Q: Our target is an FCD domain-containing protein from Jiangella, possibly just one domain of it, and the binder is a nanobody of 118 residues. I'll number residues sequentially along each chain, not by an antibody scheme.
Target sequence: MSTPDALPHPLGTLFADILAARAERRRQAAQKVFDPGAQGAALRESLRALEAYAEALERRRWPVPRQIQQDIRLHRALCQVLRH
Starting binder: QVKLEESGGGLVQAGGSLRLSCAASGRTLSLDDVGWFRQTPGKERELVAAILWGGRSIHYADSVKGRFTISRDNAKSTVYLQMNSLKPEDTAVYYCAAIFGDLDGSYWGPGTQVTVSS

Predicted structure:
């Protein structure tokens, strides 16, 4: 198994997707004009990235960090509200 | 370490009011996305109210619309839930949860009990 001290290539990419989604959410929050569609899309993308990372850890039988679990729980709840 | 902590819970008569506070401690934090949730024994936590995008987007559960108001005090890094016209059905443990913009993580508070007597 080639899992370096840094995240392996696929896990590193998935974690970078989380960071990119967070950056996009911050960019949307800084806009002068409120766009609820863009807000919802950014939150859904954050959730997608978090879940993909957690699934990759689970496939390797590695524990999902508590912070990631709590992030997923909160993002799911907020995404559910914004669907209406 | 960063913590969220709820306060303001307690016992109140039906028709009364309570104001819950959710404060971040441990460092100066941006509370860009905050939700209030509640849970009764045997049920899943349900979203009660959310204030998103640093206060620019506000959402409520249908069961509390018109009675509860979520608001934010940037100077105190605190989010409030004003609960008016309380009903026995509002009895629950109330939790706040936040996504911190500068940390990009999320935290849940330990919860505060609200009990509404008839």
């Amino acid at each position: 198994m080639s899992t370096p001290d840094a995240l392996p290539h696929p896990l590193g990419t998935l974690f970078a997707d989380i960071l990119a989604a967070r950056a996009e959410r911050r960019r949307q929050a800084a806009q002068k004009v409120f766009d609820p569609g863009a807000q919802g899309a950014a939150l859904r993308e954050s959730l997608r990235a978090l879940e993909a990372y957690a699934e990759a850890l689970e496939r390797r039988r590695w524990p999902v960090p508590r912070q990631i679990q709590q992030d997923i729980r909160l993002h799911r709840a907020l995404c559910q509200v914004l669907r209406h | 370490q960063v913590k969220l902590e709820e306060s303001g819970g307690g016992l109140v008569q039906a028709g009364g009011s309570l104001r819950l506070s959710c404060a971040a401690s441990g460092r100066t934090l941006s509370l860009d996305d905050v939700g209030w949730f509640r849970q009764t024994p045997g049920k899943e936590r349900e979203l009660v109210a959310a204030i998103l995008w640093g206060g620019r987007s506000i959402h409520y559960a249908d069961s509390v619309k018109g009675r509860f108001t979520i608001s934010r005090d940037n100077a105190k890094s605190t989010v409030y839930l004003q609960m008016n016209s309380l009903k026995p059905e509002d009895t629950a443990v109330y939790y706040c949860a936040a996504i911190f913009g500068d940390l990009d993580g999320s935290y849940w508070g330990p919860g505060t009990q609200v009990t509404v007597s008839s």
How does this starting design sit?

A: Not in any way we can rely on: the model offers no placement it trusts, so there are no contacts to read yet. What we can describe is the target's surface, which is largely helical, rich in arginine, and also offers greasy leucines, alanines and valines. Every structure and every binding effect we discuss comes from a prediction model's scoring of the interface; none has been measured.

Q: Start with the third binding loop, CDR3. How would Asp104 to Gly change the binder's engagement with the target?

A: It is predicted to strengthen engagement, so Gly104 joins the template. The starting design gave no dependable contacts for Asp104. In the new candidate, the backbone of Gly104 hydrogen-bonds to the target's Arg22. Glycine has no side chain, which may leave room for the loop's backbone to come close.

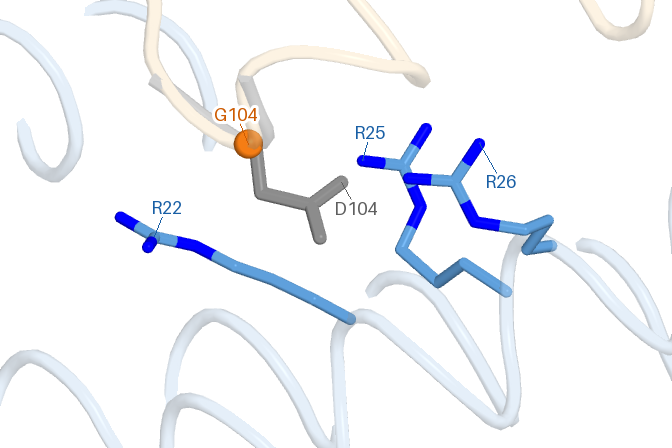
Close-up of Asp104 to Gly, with the old side chain in gray, the new residue in orange and target residues Arg22, Arg25 and Arg26 in blue. Throughout, dashed lines are the polar contacts of just the one model drawn; the text counts only contacts that most of the models share.

Q: Two positions along in CDR3, I'm planning to introduce Ser106 to Phe. What happens to binding?

A: Binding is predicted to decrease, by a wide margin, and the template stays as it was. There, Ser106 is busy: its backbone hydrogen-bonds to the target's Gln67 and Asp71, its side chain hydrogen-bonds to Asp71 and to the backbone of Gln70 and Asp71, and it also rests against Asp71 and Leu74. With Phe106 the model no longer settles on a placement. Phenylalanine is bulky and its side chain cannot hydrogen-bond, which probably suits this close, polar spot badly.

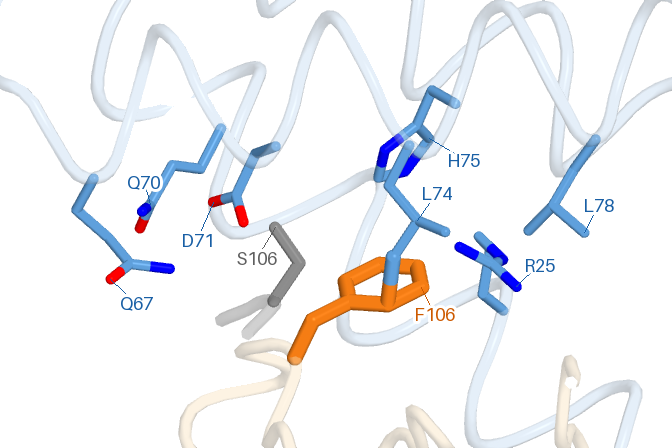
Close-up of Ser106 to Phe, with target residues Gln67, Gln70, Asp71 and Leu74 among those drawn.

Q: Next, three changes in one candidate: Trp53 to Tyr and Arg56 to Val in CDR2, and Ile99 to Gln in CDR3. If they were adopted, would they be worth keeping for binding purposes?

A: No, binding is predicted to decline with them, and the template is unchanged. In it, Trp53 lies against the target's Ala29, Phe34 and Gln39. The Arg56 side chain hydrogen-bonds to the backbone of Ala29 and Gln31 and covers Phe34, while Ile99 nestles against Leu74 and His75. No trustworthy placement remains afterwards. Valine cannot replace arginine's hydrogen bonds, which may contribute, but the three changes came together and the blame can't be divided.

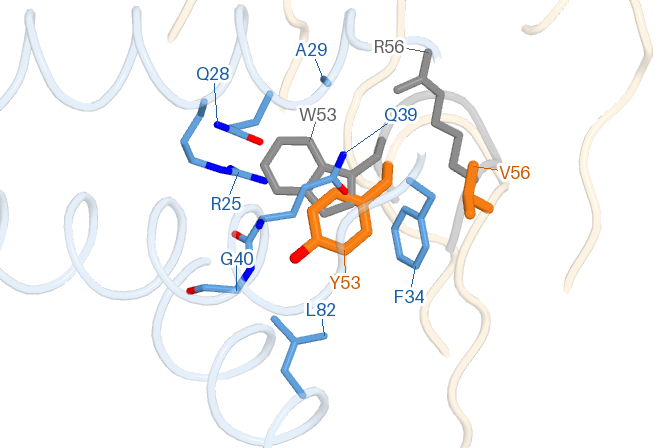
Close-up of Trp53 to Tyr and Arg56 to Val, with target residues Ala29, Phe34 and Gln39 among those drawn.

Q: Back to position 106, more gently. What would you expect if Ser106 to Thr were applied to the binder and then tested against the target?

A: Expect weaker binding, on the model's prediction; the template keeps Ser106. Threonine retains the hydroxyl that serine uses around Gln70 and Asp71, yet the model loses its confident placement. The difference is one extra methyl group, so a plausible reading is that there is little spare room here.

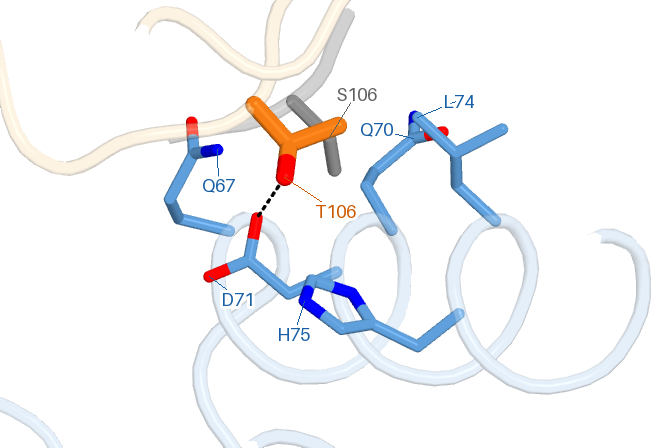
Close-up of Ser106 to Thr, with target residues Gln67, Gln70, Asp71, Leu74 and His75.

Q: Comment on whether Trp53 to Glu, in CDR2, favours or disfavours binding to the target.

A: It is predicted to disfavour binding, so Trp53 stays for now. That tryptophan covers the target's Ala29, Phe34 and Gln39, and the glutamate version has no placement firm enough to show what replaces those contacts. A negatively charged side chain is probably a poor partner for the aromatic face of Phe34.

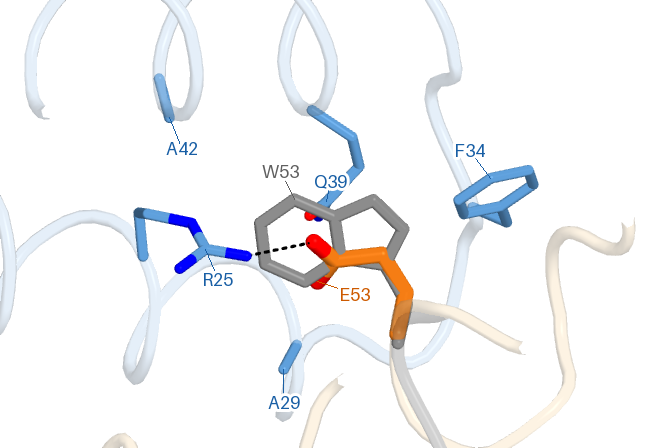
Close-up of Trp53 to Glu, with target residues Arg25, Ala29, Phe34, Gln39 and Ala42.

Q: Would Ala98 to Glu, in CDR3, tighten or loosen the grip on the target?

A: Loosen it, according to the prediction, and Ala98 is retained. The alanine makes only a light contact with the target's Leu74, and the candidate with Glu98 has no reliable placement. A longer, charged side chain beside a greasy leucine is a likely mismatch.

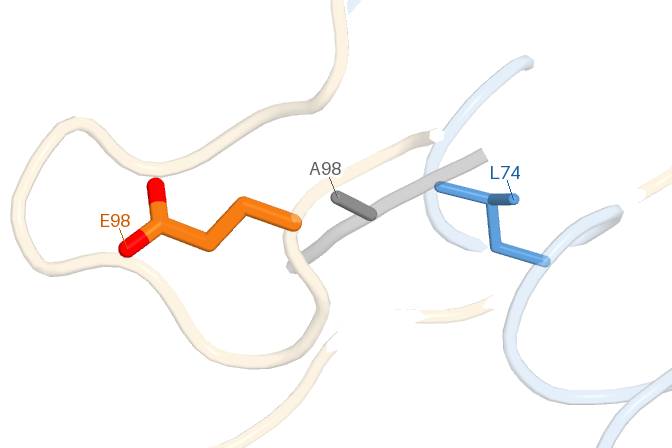
Close-up of Ala98 to Glu, with target residue Leu74.

Q: How would Phe100 to Ile, also in CDR3, change the binder's engagement with the target?

A: It is predicted to strengthen engagement, and the template now carries Ile100 as well as Gly104. The contacts don't explain why. Neither Phe100 nor Ile100 holds a steady contact with the target, and the one change seen elsewhere is a loss: the Ser106 side chain gives up its hydrogen bond to the backbone of Asp71.

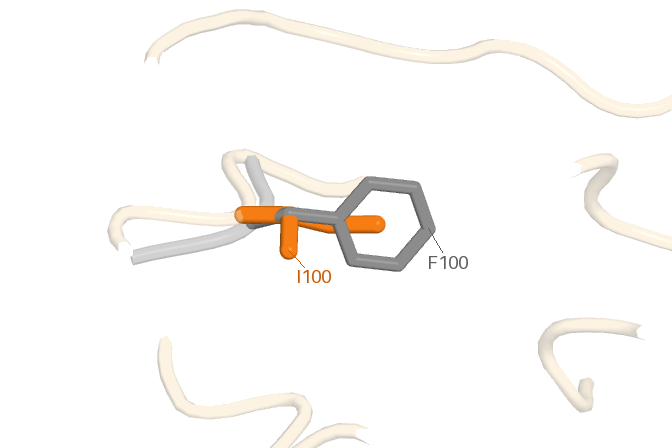
Close-up of Phe100 to Ile, where no target residue is close enough to be drawn.

Q: I'm planning to introduce Ala50 to Gly in CDR2 together with Ala97 to Gly and Gly105 to Asp in CDR3. What happens to binding?

A: Binding is predicted to decrease sharply, and none of the three is carried forward. In the template, Ala50 grazes the target's Leu78, Ala97 packs against Leu74, and Gly105 passes near Arg22, Gln67 and Asp71. The new candidate has no placement to compare. Both glycines give up a methyl group that faced a leucine, which may hurt, but nothing here separates their effect from that of Asp105.

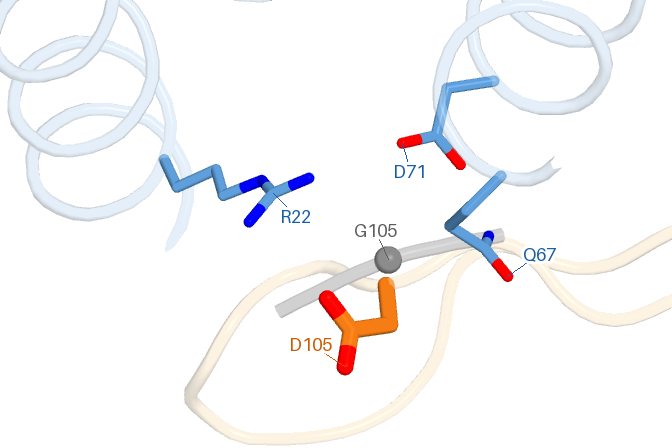
Close-up of Gly105 to Asp, with target residues Arg22, Gln67 and Asp71.

Q: If Leu52 to Trp, in CDR2, were adopted, would it be worth keeping for binding purposes?

A: No, binding is predicted to decline a great deal with it, so Leu52 remains. Leucine fits against the target's Leu78 and Leu82, a greasy patch. Tryptophan is greasy too, but much larger, and may simply be too big for the space. With no confident placement for Trp52, that stays an inference.

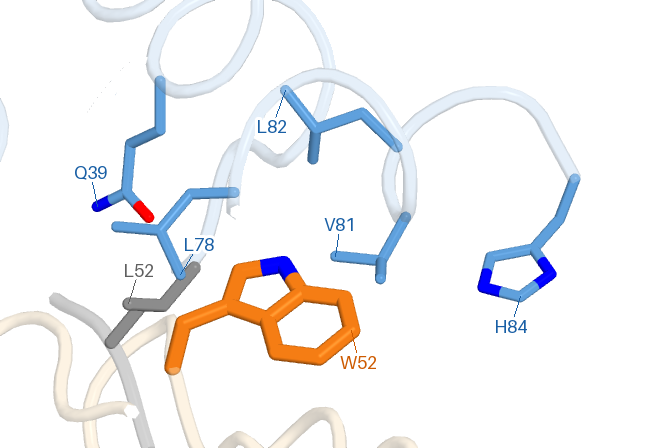
Close-up of Leu52 to Trp, with target residues Leu78, Val81 and Leu82 among those drawn.

Q: What would you expect if Ser106 to Gly were applied to the binder and then tested against the target?

A: Expect roughly unchanged binding, by the prediction; the template keeps Ser106. Gly106 loses the side chain's hydrogen bond to Asp71 and its packing on Asp71 and Leu74. It keeps the backbone hydrogen bonds to Gln67 and Asp71, which suggests that those matter more here than the serine side chain does.

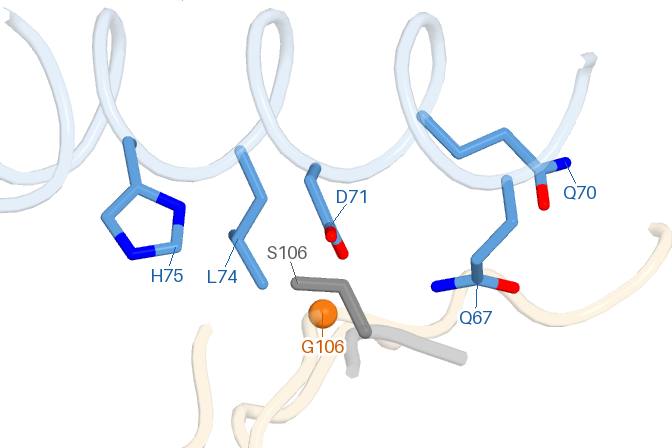
Close-up of Ser106 to Gly, with target residues Gln67, Gln70, Asp71, Leu74 and His75.

Q: Another triple: Leu52 to Phe and Trp53 to Arg in CDR2, with Asp102 to Glu in CDR3. Comment on whether it favours or disfavours binding to the target.

A: It is predicted to favour binding, by a large margin, and all three join Gly104 and Ile100 in the template. Phe52 covers Val81 as well as the Leu78 and Leu82 that Leu52 touched. Arg53 keeps contact with Phe34 but gives up Trp53's packing on Arg25, Ala29 and Gln39. Asp102 had a salt bridge with Arg26, whereas Glu102 only brushes Arg26 and Ala29.

The whole binder also shifts. Leu47 now packs on Ala77, and the Gly104 backbone hydrogen-bonds to Arg25. In exchange, Arg56 loses its hydrogen bond to the backbone of Gln31, His59 its packing on Leu82, and Ile99 its packing on Leu74. Phenylalanine's larger greasy surface may help, but no single change can take the credit.

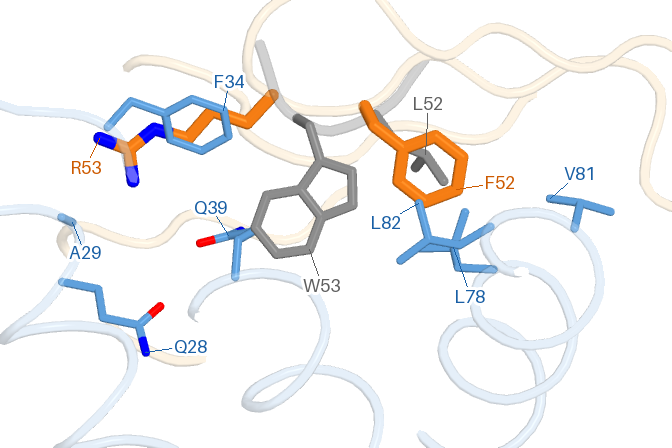
Close-up of Trp53 to Arg and Leu52 to Phe, the old binder laid onto the new pose, with target residues Phe34, Gln39, Leu78, Val81 and Leu82 among those drawn.

Q: Now CDR1. Would Asp33 to Glu tighten or loosen the grip on the target?

A: Neither, by the prediction, and the template keeps Asp33. Both side chains hydrogen-bond to the target's Gln39. The longer Glu33 also packs on Gln39 and Leu78, while the Gly104 backbone loses its hydrogen bond to Arg25. The gain and the loss may roughly cancel.

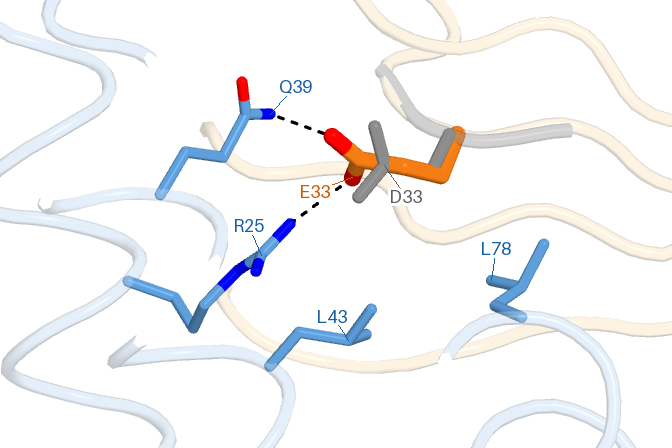
Close-up of Asp33 to Glu, with target residues Arg25, Gln39, Leu43 and Leu78.

Q: How would Arg53 to Leu, on the new template, change the binder's engagement with the target?

A: It is predicted to weaken engagement severely, so Arg53 stays. The local contacts don't explain this: Leu53 still covers Phe34 and adds Gln39. Elsewhere, Asp33 gains a salt bridge with Arg25, Ile99 packs on Leu74, and the Gly104 backbone swaps its hydrogen bond from Arg25 to Arg22. Against that, Leu47 loses Ala77, and the Trp108 side chain loses its hydrogen bond to the backbone of Gln70. Those losses may count for more, but that is uncertain.

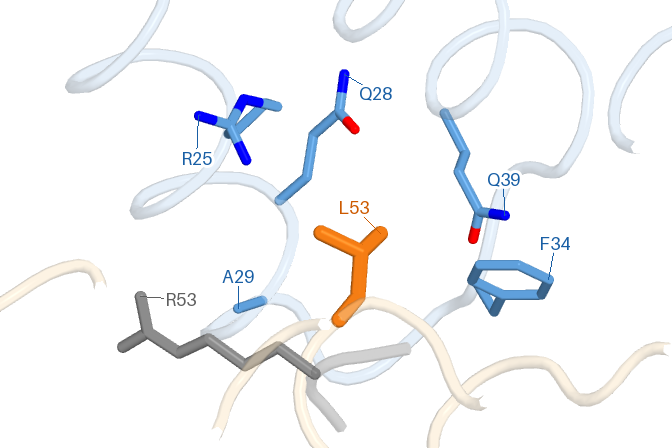
Close-up of Arg53 to Leu, the old binder laid onto the new pose, with target residues Arg25, Gln28, Ala29, Phe34 and Gln39.

Q: I'm planning to introduce Val34 to Asn in CDR1. What happens to binding?

A: Binding is predicted to decrease greatly, and Val34 is kept. Either residue makes only slight contact with the target's Leu78, so the direct contact says little. Around it, Leu47 again loses Ala77 and the Gly104 backbone again trades Arg25 for Arg22, though Asp33 gains a salt bridge with Arg25 and Ser106 packs on Leu74. Polar asparagine may suit this spot less well than greasy valine.

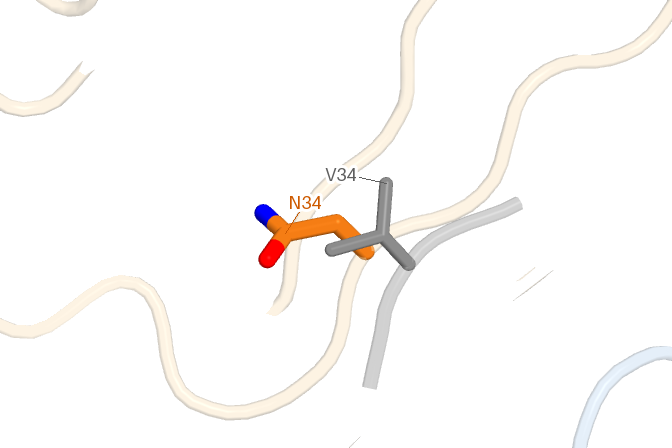
Close-up of Val34 to Asn, where no target residue is close enough to be drawn.

Q: If Leu103 to Asp, in CDR3, were adopted, would it be worth keeping for binding purposes?

A: Not especially; binding is predicted to barely change, and the template keeps Leu103. The Leu103 backbone hydrogen-bonds to Arg26, and that bond disappears, leaving Asp103 in light contact with Arg22 and Arg26. Ile99 also loses His75, while Arg53 gains packing on Ala29 and a hydrogen bond to its backbone. Aspartate's negative charge near two arginines may help to offset the losses.

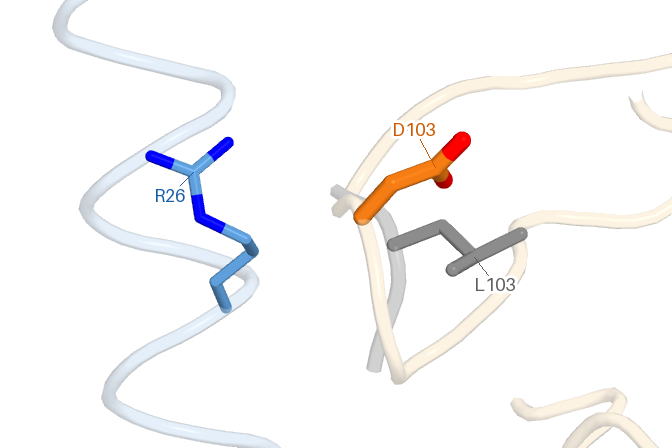
Close-up of Leu103 to Asp, with target residue Arg26.

Q: What would you expect if Ala50 to Val, in CDR2, were applied to the binder and then tested against the target?

A: Expect much weaker binding, on the prediction; Ala50 stays. Alanine lightly touches Leu78 and Val81. Valine packs more fully on Leu78, but Leu47 loses its packing on Val81. The extra bulk may crowd a closely fitted greasy patch.

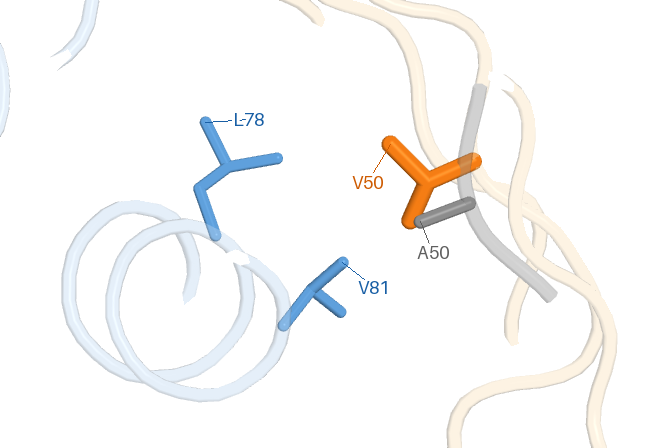
Close-up of Ala50 to Val, with target residues Leu78 and Val81.

Q: Comment on whether Ser57 to Tyr in CDR2, with Leu103 to Phe and Gly105 to Tyr in CDR3, favours or disfavours binding to the target.

A: Together they are predicted to disfavour it strongly, and the template is unchanged. Yet there are new contacts: the Tyr57 side chain hydrogen-bonds to the backbone of Val81 and packs on Leu82, where Ser57 made only light contact, and Tyr105 packs on Arg22, where Gly105 just touched Arg25. Arg53 reaches Ala29, and Ser106 gains a backbone hydrogen bond to Gln67 and packing on Leu74.

On the other side, Phe103 loses the backbone hydrogen bond to Arg26, and Leu47 loses Ala77. Three larger side chains may disturb the fit, but the contacts don't settle which one matters.

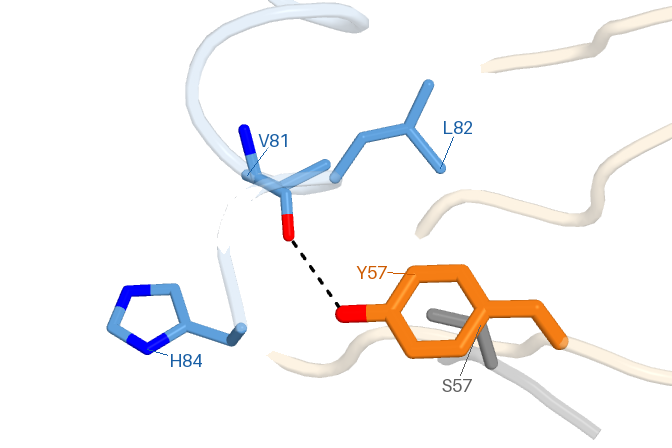
Close-up of Ser57 to Tyr, with target residues Val81, Leu82 and His84.

Q: Which candidate finishes as the best, and how does it sit?

A: The one carrying Phe52, Arg53, Ile100, Glu102 and Gly104, predicted to bind far better than the starting design.
Final binder: QVKLEESGGGLVQAGGSLRLSCAASGRTLSLDDVGWFRQTPGKERELVAAIFRGGRSIHYADSVKGRFTISRDNAKSTVYLQMNSLKPEDTAVYYCAAIIGELGGSYWGPGTQVTVSS
Its modelled placement is confident. Phe52 packs on Leu78, Val81 and Leu82, with Leu47 on Ala77 and Val81 and Phe37 on Leu74 and Ala77. Arg53 covers Phe34, and Asp33 hydrogen-bonds to Gln39. In CDR3, the backbones of Leu103 and Gly104 hydrogen-bond to Arg26 and Arg25, and the Ser106 side chain to Asp71. The Trp108 side chain hydrogen-bonds to the backbone of Gln70 and packs on Gln70, Arg73 and Leu74.

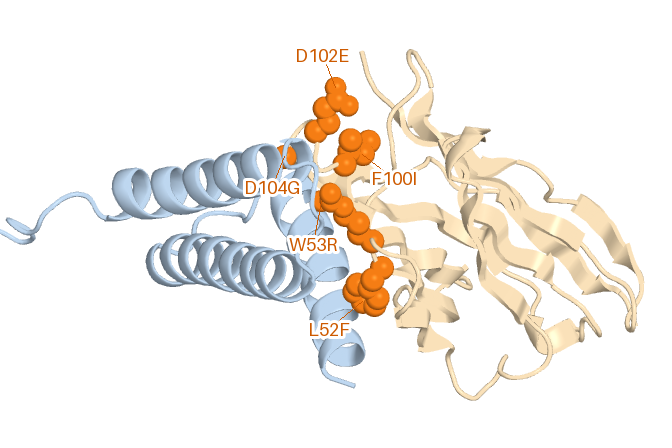
The whole final complex, target in pale blue and binder in pale orange, with the side chains that differ from the start as orange spheres.

Q: So what does this target want from a binder?

A: The predictions favor a greasy, closely fitted centre. Position 52 suits a mid-sized greasy side chain against Leu78 and Leu82: phenylalanine arrived in a winning group, while tryptophan alone did badly. Position 50 should stay as small as alanine, since valine cost a lot, and position 34 should stay greasy. Leu47, Phe37 and Trp108 support this surface, though none was varied.

At position 53, facing Phe34, arginine is clearly favored over leucine in the final setting. Glutamate fared worse than tryptophan earlier. Position 33 wants an acid that can reach Gln39, and either length serves.

CDR3 needs to stay slim where it runs close to the target. Glycine is favored over aspartate at 104. At 106, serine and glycine come out about equal, threonine worse and phenylalanine far worse. Gly105 is best left alone, though its larger replacements were only tried in company. Position 98 prefers alanine to glutamate, while 103 tolerates aspartate.

Avoid, then, bulk at 50 and 106, a negative charge at 53 or 98, and a polar residue at 34. Two matters stay open: why isoleucine helps at 100, and whether Arg45, which sits near the like-charged Arg73, could be improved.